# Designing a minibinder for tRNA pseudouridine synthase A 2

The target is tRNA pseudouridine synthase A 2 from Bacillus anthracis.

Target sequence: MNNYKLTIQYDGARFKGWQRLGNNDNTIQGKIESVISEMVGKETEIIGCSRTDAGVHALNQVANFQSDEKLVEHKVKKYLNQYLPNDISITNVEEVHDRFHARYNSKAKTYLYKIWNEEHTNPFMRKYSMHVNKKLNVKSMKEAAKHLVGSHDFTAFSNAKSKKKSMVREVYSLEVMEEAGFVQIRVSGNGFLHNMVRKIVGALIEVGLGQLAAEAIPQILEAKQRNQINCLAEASGLYLENVEF

Starting binder: MSKEKIDRFMNKIKKAMEEVGDDGRPRIVRFNGLTNVIPPDMDEEQLKAVNELIEEGLNEKDLEKKKELLEELLELFEDDIGEIDVDKLLDDE

The two are predicted to dock like this:
């Protein structure tokens, strides 16, 4: 079996997310699988690193698929980009070791969140950012972010339902940046629980608005209560920025 | 019936769990478009949790409780994923 790694970017706005369910999905996975299956002449499935939600974007999603046939990488890339819709792009195709697995072998994932932080709207970024029309206190957000870095029980920042699953994750870095009317939040970690990134961003926005004290974050982590963070940041601002193996 | 679909999916996972370990490769369980990846190197606590959820799910008679157990089971294999709509996973006929 020959194994191929795809690096993928997509505008998630019109899709029902990454994960194909059934035969008639308007999903990123479904569109890519359809084109690959036509290319190789048989049903071919891909494995994505992250199952991004509806409306979530990706700058560098990673997937892999296996083929009985030896394929030529640049021909695969050209074929896929010719037949995929314009909001999905294959930026790299690479033959990899037959044991490589895009989901299981990842070591770090980085997400980027974009907030347009001006009173007025941004017409060009309205589908690719969250609009917060009140000035965010970035200094307070940076203070809160420091408490979230490291290894913690992230129950409070999760919609995961299982009580048998470890809720301990490591956030390697969490940065808050200002740039040209935007507030951007970049988080890197070993793995993220369901809705964890969007709940972290939601909490940081509440801190930035003065609705939550930065010093409350350690107490929220320690309480380990589900549904404590009610602000779920919009999918339109979230990007899967990078995956490390 | 949706109960029977849940049973089929859980039994596919159970069978794949029995096959894990000899070659160090993850096992892949496919069900109605969903690709579930079973790690080859789960620790004792993870293995116990998975096996308990499968047994509870197969023995559960209430459909809504069965769905909850399936959701819990899928969460054990998945990290940092978006929402999986279990009703859509079961309802594609």
């Amino acid at each position: 079996m020959n194994n191929y790694k795809l690096t993928i970017q997509y505008d998630g706005a019109r899709f029902k997310g990454w994960q194909r369910l059934g035969n008639n999905d308007n999903t990123i996975q479904g569109k890519i699988e359809s084109v690959i299956s036509e290319m190789v002449g048989k049903e071919t499935e891909i494995i994505g690193c992250s199952r991004t939600d509806a409306g979530v974007h990706a700058l560098n999603q990673v997937a892999n698929f296996q083929s009985d046939e030896k394929l030529v990488e640049h021909k695969v890339k050209k074929y896929l980009n010719q037949y995929l819709p314009n909001d999905i792009s294959i930026t790299n195709v690479e033959e990899v070791h037959d044991r490589f697995h895009a989901r299981y072998n990842s070591k770090a994932k980085t997400y980027l969140y974009k907030i347009w932080n001006e009173e007025h709207t941004n017409p060009f970024m309205r589908k690719y950012s969250m609009h917060v029309n009140k000035k965010l206190n970035v200094k307070s957000m940076k203070e809160a972010a420091k408490h979230l870095v490291g290894s913690h029980d992230f129950t409070a920042f999760s919609n995961a339902k299982s009580k048998k699953k470890s809720m301990v994750r490591e956030v390697y870095s969490l940065e808050v940046m200002e740039e040209a009317g935007f507030v951007q939040i970049r988080v890197s970690g070993n793995g993220f629980l369901h809705n964890m990134v969007r709940k972290i961003v939601g909490a940081l926005i509440e801190v930035g608005l003065g609705q939550l004290a930065a010093e409350a974050i350690p107490q929220i982590l320690e309480a380990k209560q589900r549904n404590q963070i009610n602000c779920l940041a919009e999918a339109s601002g979230l990007y899967l920025e990078n995956v490390e193996f | 019936m949706s109960k029977e679909k849940i049973d089929r999916f859980m039994n596919k996972i159970k069978k794949a769990m029995e096959e894990v370990g000899d070659d160090g490769r993850p096992r892949i369980v496919r069900f109605n478009g969903l690709t579930n990846v079973i790690p080859p190197d789960m620790d004792e606590e993870q293995l116990k949790a998975v096996n308990e959820l499968i047994e509870e799910g197969l023995n559960e008679k209430d459909l809504e409780k069965k769905k909850e157990l399936l959701e819990e089971l899928l969460e054990l294999f998945e990290d940092d994923i978006g929402e999986i709509d279990v009703d859509k996973l079961l309802d594609d006929e």

All structures and outcomes here are computed, and none comes from a binding experiment.

## E78D

What happens when a glutamate in a binder loop is shortened?

Prediction: The variant is about as likely to bind as the starting design, which remains the parent, the best design so far. Aspartate keeps both salt bridges to the target's R51 and R103, though a backbone hydrogen bond to K165 goes. Either acid seems to suit these arginines.

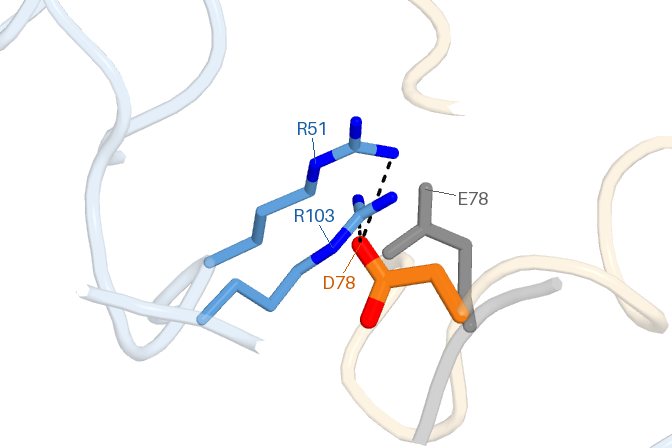
E78D beside R51 and R103, with the old side chain gray, the new one orange and target residues blue. Throughout, dashed lines are the polar contacts of just the one model drawn; the text goes by what most predictions agree on, which may be fewer bonds.

## D80I

How does isoleucine fare in place of a nearby loop aspartate?

Prediction: Binding becomes much less likely. The binder's D80 makes a backbone hydrogen bond with the target's F192, whereas the variant cannot be placed reliably at all. A branched, oily side chain may suit neither the loop's shape nor its charged surroundings.

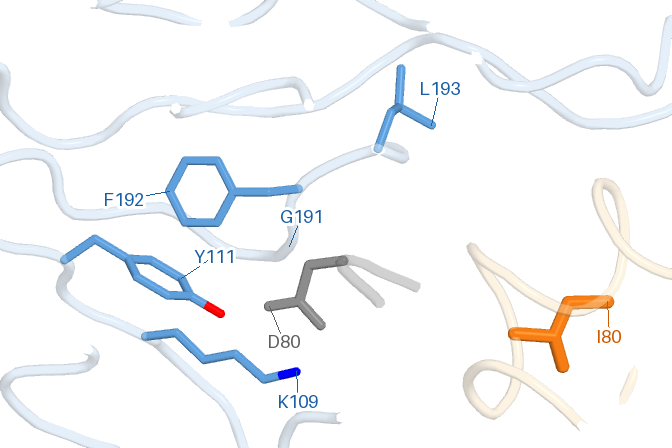
D80I laid onto the parent's pose, near the target's K109, F192 and L193.

## E72Q/L76I/D80N

What comes of two acid-to-amide swaps and a leucine isomer?

Prediction: The model rates this variant less likely to bind. In the binder's third helix, Q72 still rests against the target's S162, but I76 keeps only K164 of leucine's two lysine partners, losing K165. The backbone bond from position 80 moves from the target's F192 to H194. Lost packing or lost negative charge could be responsible.

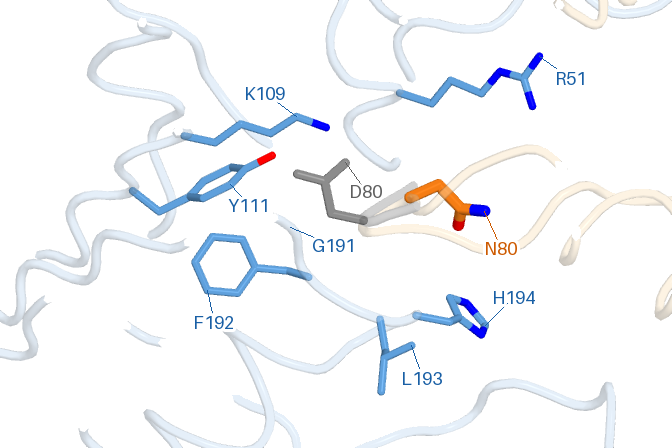
D80N with the target's K109, F192 and H194.

## R30K/N32D/L34V

How do three modest changes around the binder's strands play out?

Prediction: Together they lower the chance of binding. In the parent, R30 pairs with the target's E45, N32 bonds backbone to backbone with G22, and L34 lies against Q19. The variant has no dependable pose, so the damage cannot be traced to one contact.

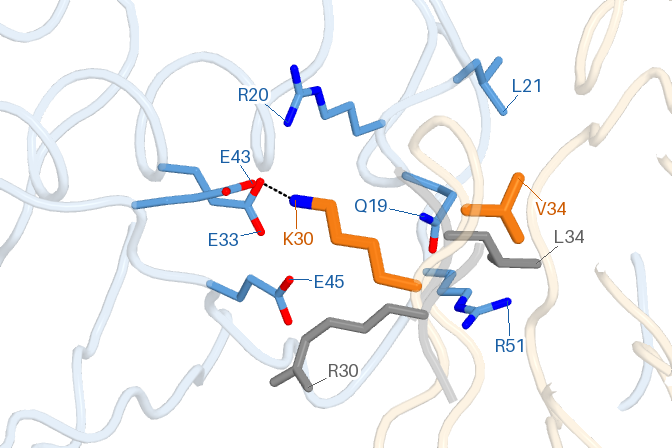
L34V and R30K near the target's Q19 and E45.

## V37D/E56Q/D79E

What if a strand gains an acid, a helix loses one and a loop's acid grows longer?

Prediction: This combination is less likely to bind. The parent's V37 sits against the target's H101, E56 only grazes K164, and D79 forms a salt bridge with R169. Putting a charge on a packing site may be costly, but the new contacts are too uncertain to tell.

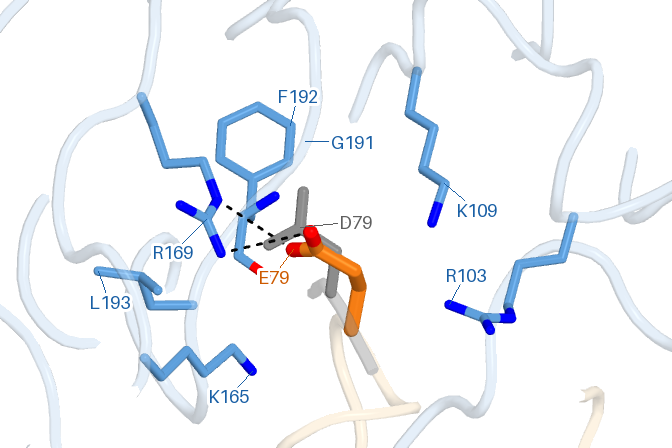
D79E near the target's K165, R169 and F192.

## R25D/N32Y/E72D

What follows from a charge reversal, a new ring and a shorter acid?

Prediction: The odds of binding fall. The binder's loop residue R25 pairs with the target's D98, which an aspartate would be expected to repel. N32's bond to the target's G22 and E72's contact with S162 may suffer too, but the model settles on no clear arrangement.

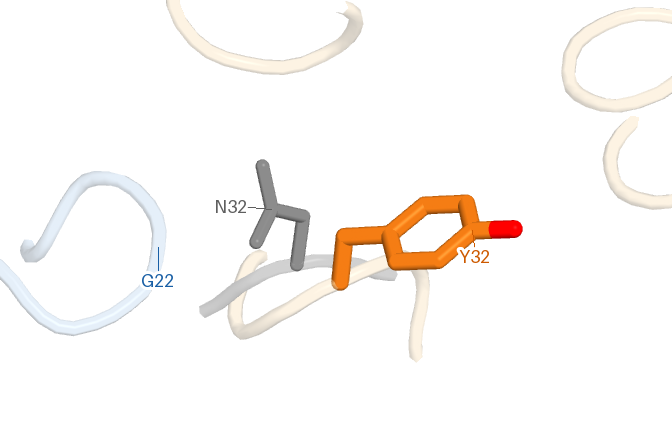
N32Y beside the target's G22.

## R25S/E78Q/D80P

How does the binder respond when three loop charges go?

Prediction: It is less likely to bind, and its placement is uncertain. Serine and glutamine cannot reproduce the salt bridges to the target's D98, R51 and R103. Proline also restricts the backbone where the binder's D80 bonds to the target's F192. Any of these could matter.

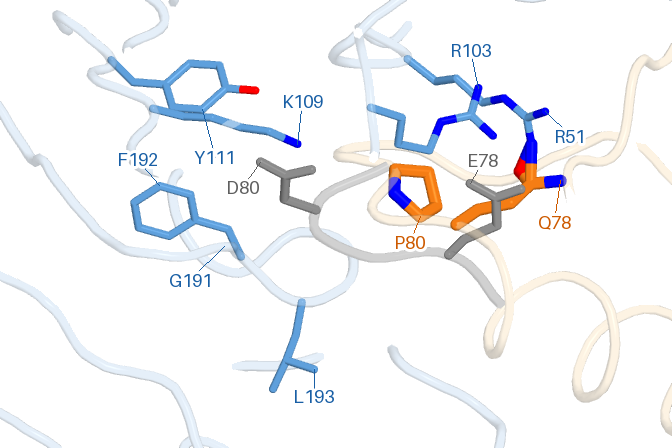
D80P and E78Q near the target's R51, R103 and F192.

## G24Y/R30N/L76E

What do a loop tyrosine, a strand asparagine and a helix glutamate bring?

Prediction: By the model, binding is less likely. Y24 adds a contact with the target's R99, and E76 trades packing on K164 for hydrogen bonds to S162 and the K165 backbone. However, N30 hardly reaches the target's E45, and losing that salt bridge may outweigh the additions.

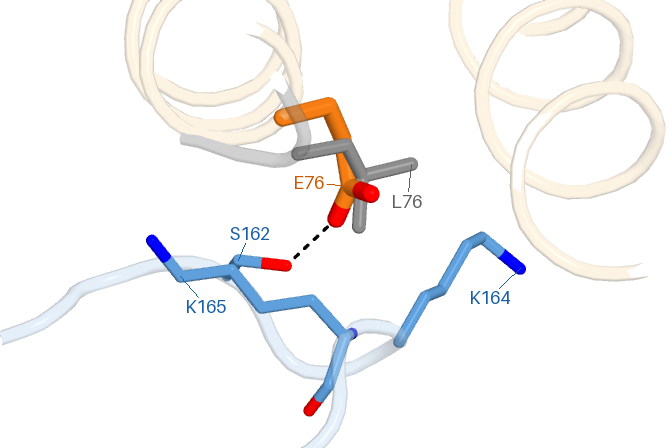
L76E with the target's S162, K164 and K165.

## E75D

Does the length of this acid in the third helix matter?

Prediction: The likelihood of binding is essentially unchanged, so the parent stays. Like glutamate, D75 lies against the target's A160 and K161 and hydrogen bonds to the backbone of K161 and S162. It adds a salt bridge to K165 without evident benefit. Both acids appear able to hold this target loop.

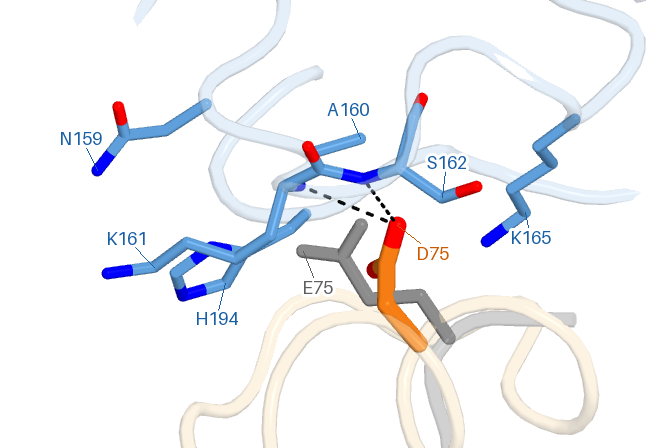
E75D beside the target's A160, K161, S162 and K165.

## T35A/E78D/E93N

What happens when the shorter acid at 78 joins changes in the second strand and at the C-terminus?

Prediction: The variant is more likely to bind and becomes the parent. A35 keeps threonine's backbone bonds to the target's R51 and R103, D78 retains both salt bridges, and the previously free position 93 brushes N23. The binder's I28 and G33 also gain contacts with the target's H101 and Q29, while D80 and E83 each lose a backbone bond. E78D alone was neutral, which points to the other changes or the combination.

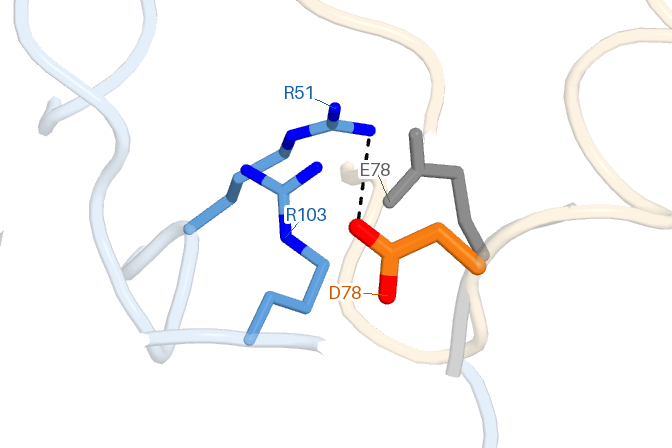
E78D with the target's R51 and R103.

## I28T/N32R/K88A

How do changes in the first strand, the following loop and the fourth helix combine?

Prediction: The chance of binding rises, and all three are carried forward. Where I28 packed against the target's I47 and H101, threonine hydrogen bonds to H101. R32 preserves the backbone bond to the target's G22, and A88 removes a positive charge near its K16. The new bond and the reduced repulsion are both plausible contributors.

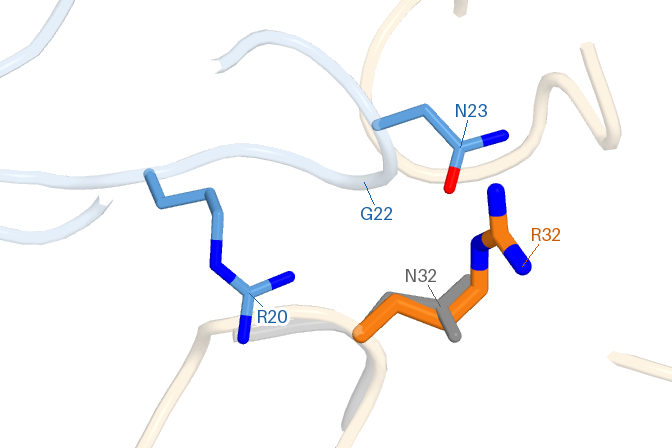
N32R near the target's R20, G22 and N23.

## N36L

What does leucine do in place of an asparagine in the second strand?

Prediction: The model finds binding more likely, making this the new parent. Neither residue touches the target consistently, and the only gain is distant, between the binder's A88 and the target's L21. Contacts offer little explanation, though leucine may stabilize the binder's own fold.

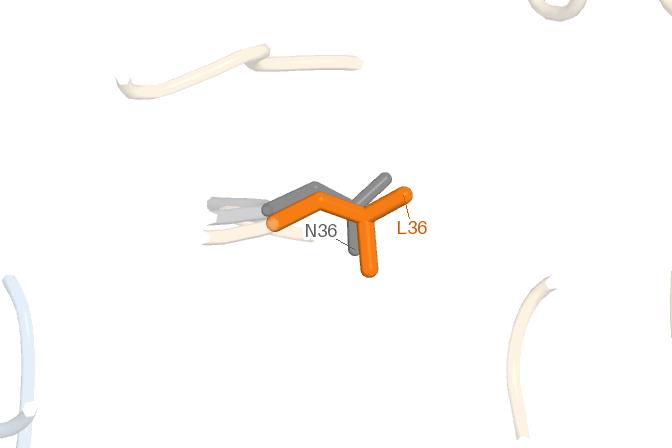
N36L, with no target residue close enough to draw.

## R32N/D79F/L89F

What if asparagine returns at 32 alongside two phenylalanines?

Prediction: This variant is far less likely to bind. The parent's D79 now forms salt bridges with the target's K165 and R169, touches F192 and bonds to the H194 backbone. F79 gives all that up to lean on R51. N32 loses the bond to the target's G22, and F89 leaves its L21. The missing acid is a strong suspect, though not tested alone.

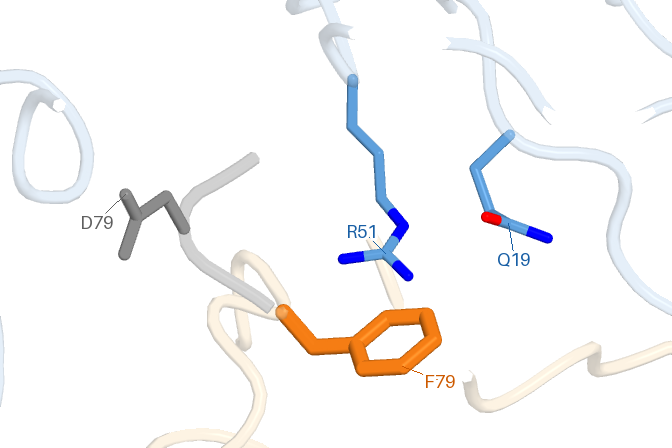
D79F near the target's Q19 and R51, with the parent laid onto the new pose.

## R25L/R32Y/E75I

Can uncharged, largely nonpolar side chains replace three charged ones?

Prediction: Binding is less likely with these changes. L25 still touches the target's R99 but cannot pair with D98, while Y32 keeps the backbone bond to G22. I75 retains only its backbone bond to the target's K165, losing the hold on A160 through S162. The lost polar contacts probably explain the decline.

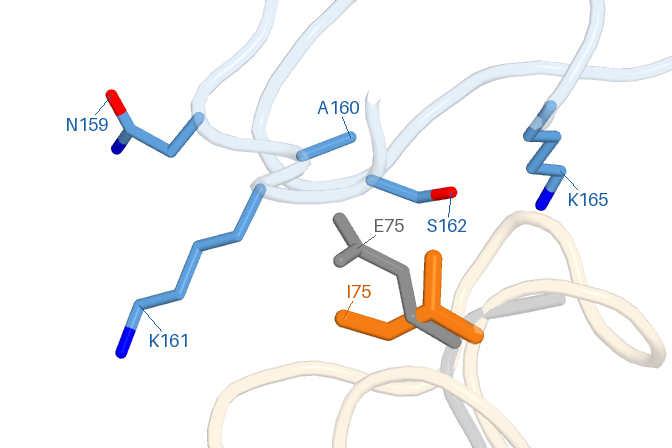
E75I beside the target's A160, K161, S162 and K165.

## T28Y

How does a larger hydroxyl-bearing residue fare in the first strand?

Prediction: The likelihood of binding drops sharply. Tyrosine presses against the target's H101 in place of threonine's hydrogen bond, and the binder's R30 stops packing against the target's E45. Since isoleucine served here in earlier parents, bulk may be the problem more than the missing bond.

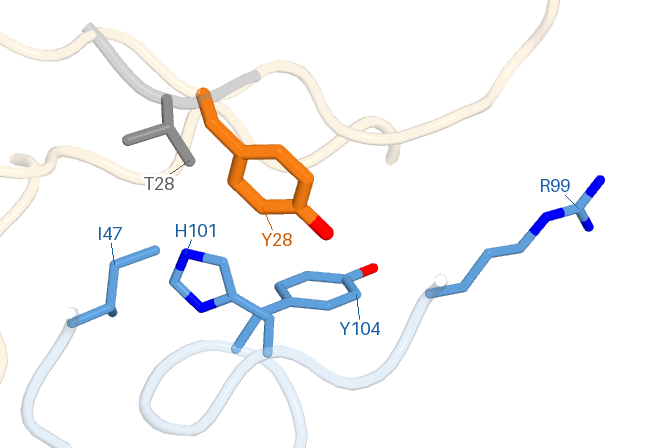
T28Y among the target's I47, R99, H101 and Y104.

## A35T/I81V/I84Y

What results from restoring threonine at 35 and replacing two loop isoleucines?

Prediction: The design becomes less likely to bind. T35 lacks alanine's backbone bonds to the target's R51 and R103. V81 stays against the target's R51, and Y84 moves there from L21. The binder's T28 and G33 also lose hydrogen bonds, suggesting that the strands shift. Threonine made those arginine bonds in the starting design, so it may not be the cause.

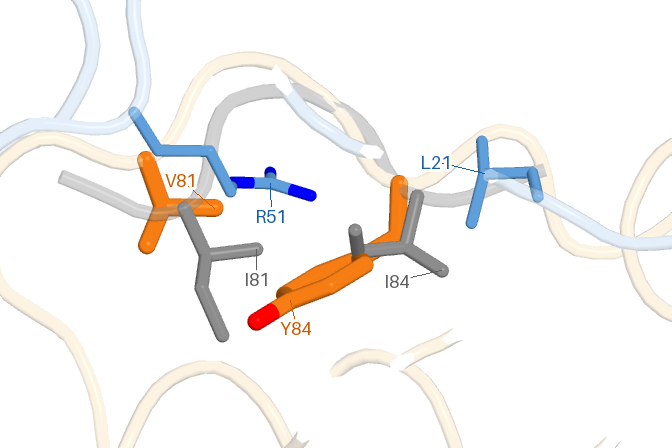
I81V and I84Y with the target's L21 and R51.

## R30W/D79T/I81H

What do a strand tryptophan and two polar loop substitutions do?

Prediction: They leave the binder less likely to bind than its parent. W30 covers the target's E45, I46 and I47 but forfeits the salt bridge. T79 loses the bridges to the target's K165 and R169, and H81 only skims R51, where isoleucine packed. Broader coverage apparently does not make up for these losses.

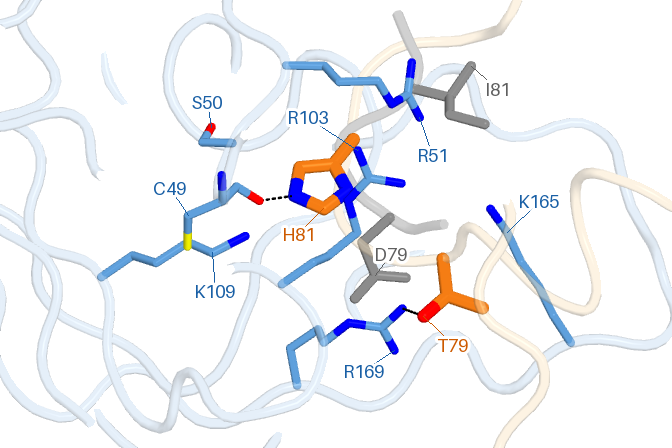
I81H and D79T near the target's R51, K165 and R169.

## What the target wants

The best design is the N36L variant, carrying I28T/N32R/T35A/N36L/E78D/K88A/E93N. The model places it confidently and rates it much more likely to bind than the starting design.

Final binder: MSKEKIDRFMNKIKKAMEEVGDDGRPRTVRFRGLALVIPPDMDEEQLKAVNELIEEGLNEKDLEKKKELLEELLELFDDDIGEIDVDALLDDN

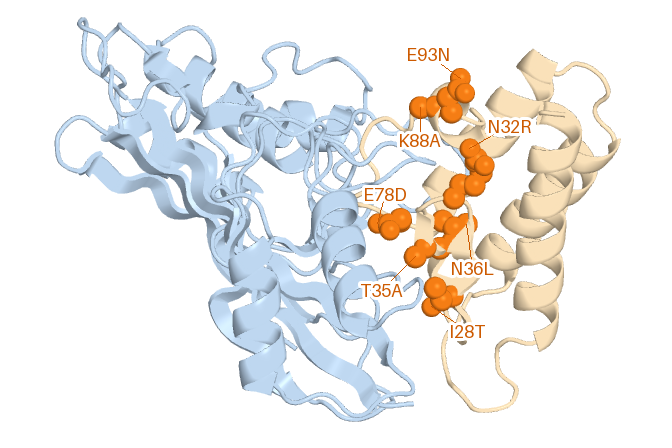
The final complex, with the target pale blue, the binder pale orange and changed side chains as orange spheres.

The predictions favor a cluster of binder acids. Either acid works at 75, facing the target's K161 and S162 backbone, and at 78, facing R51 and R103. D79 meets the target's K165 and R169, while D80 now reaches S50 and K109. Binder arginines at 25 and 30 complement the target's D98 and E45.

Along the strands, the model prefers a compact residue such as threonine at 28 beside the target's H101, and leucine at the noncontacting position 36. Binder positions 32, 33 and 35 bond through their backbones. Nonpolar side chains supply the packing: V37, P39 and P40 meet the target's Y104, L76 its K164 and K165, I81 its R51, and I84, A88 and L89 its L21.

The clearest changes to avoid are isoleucine at 80 and tyrosine at 28, each predicted to be very costly alone. Removing charges at 25, 30, 75 or 79 also looks unfavorable, although that evidence comes from variants with several changes.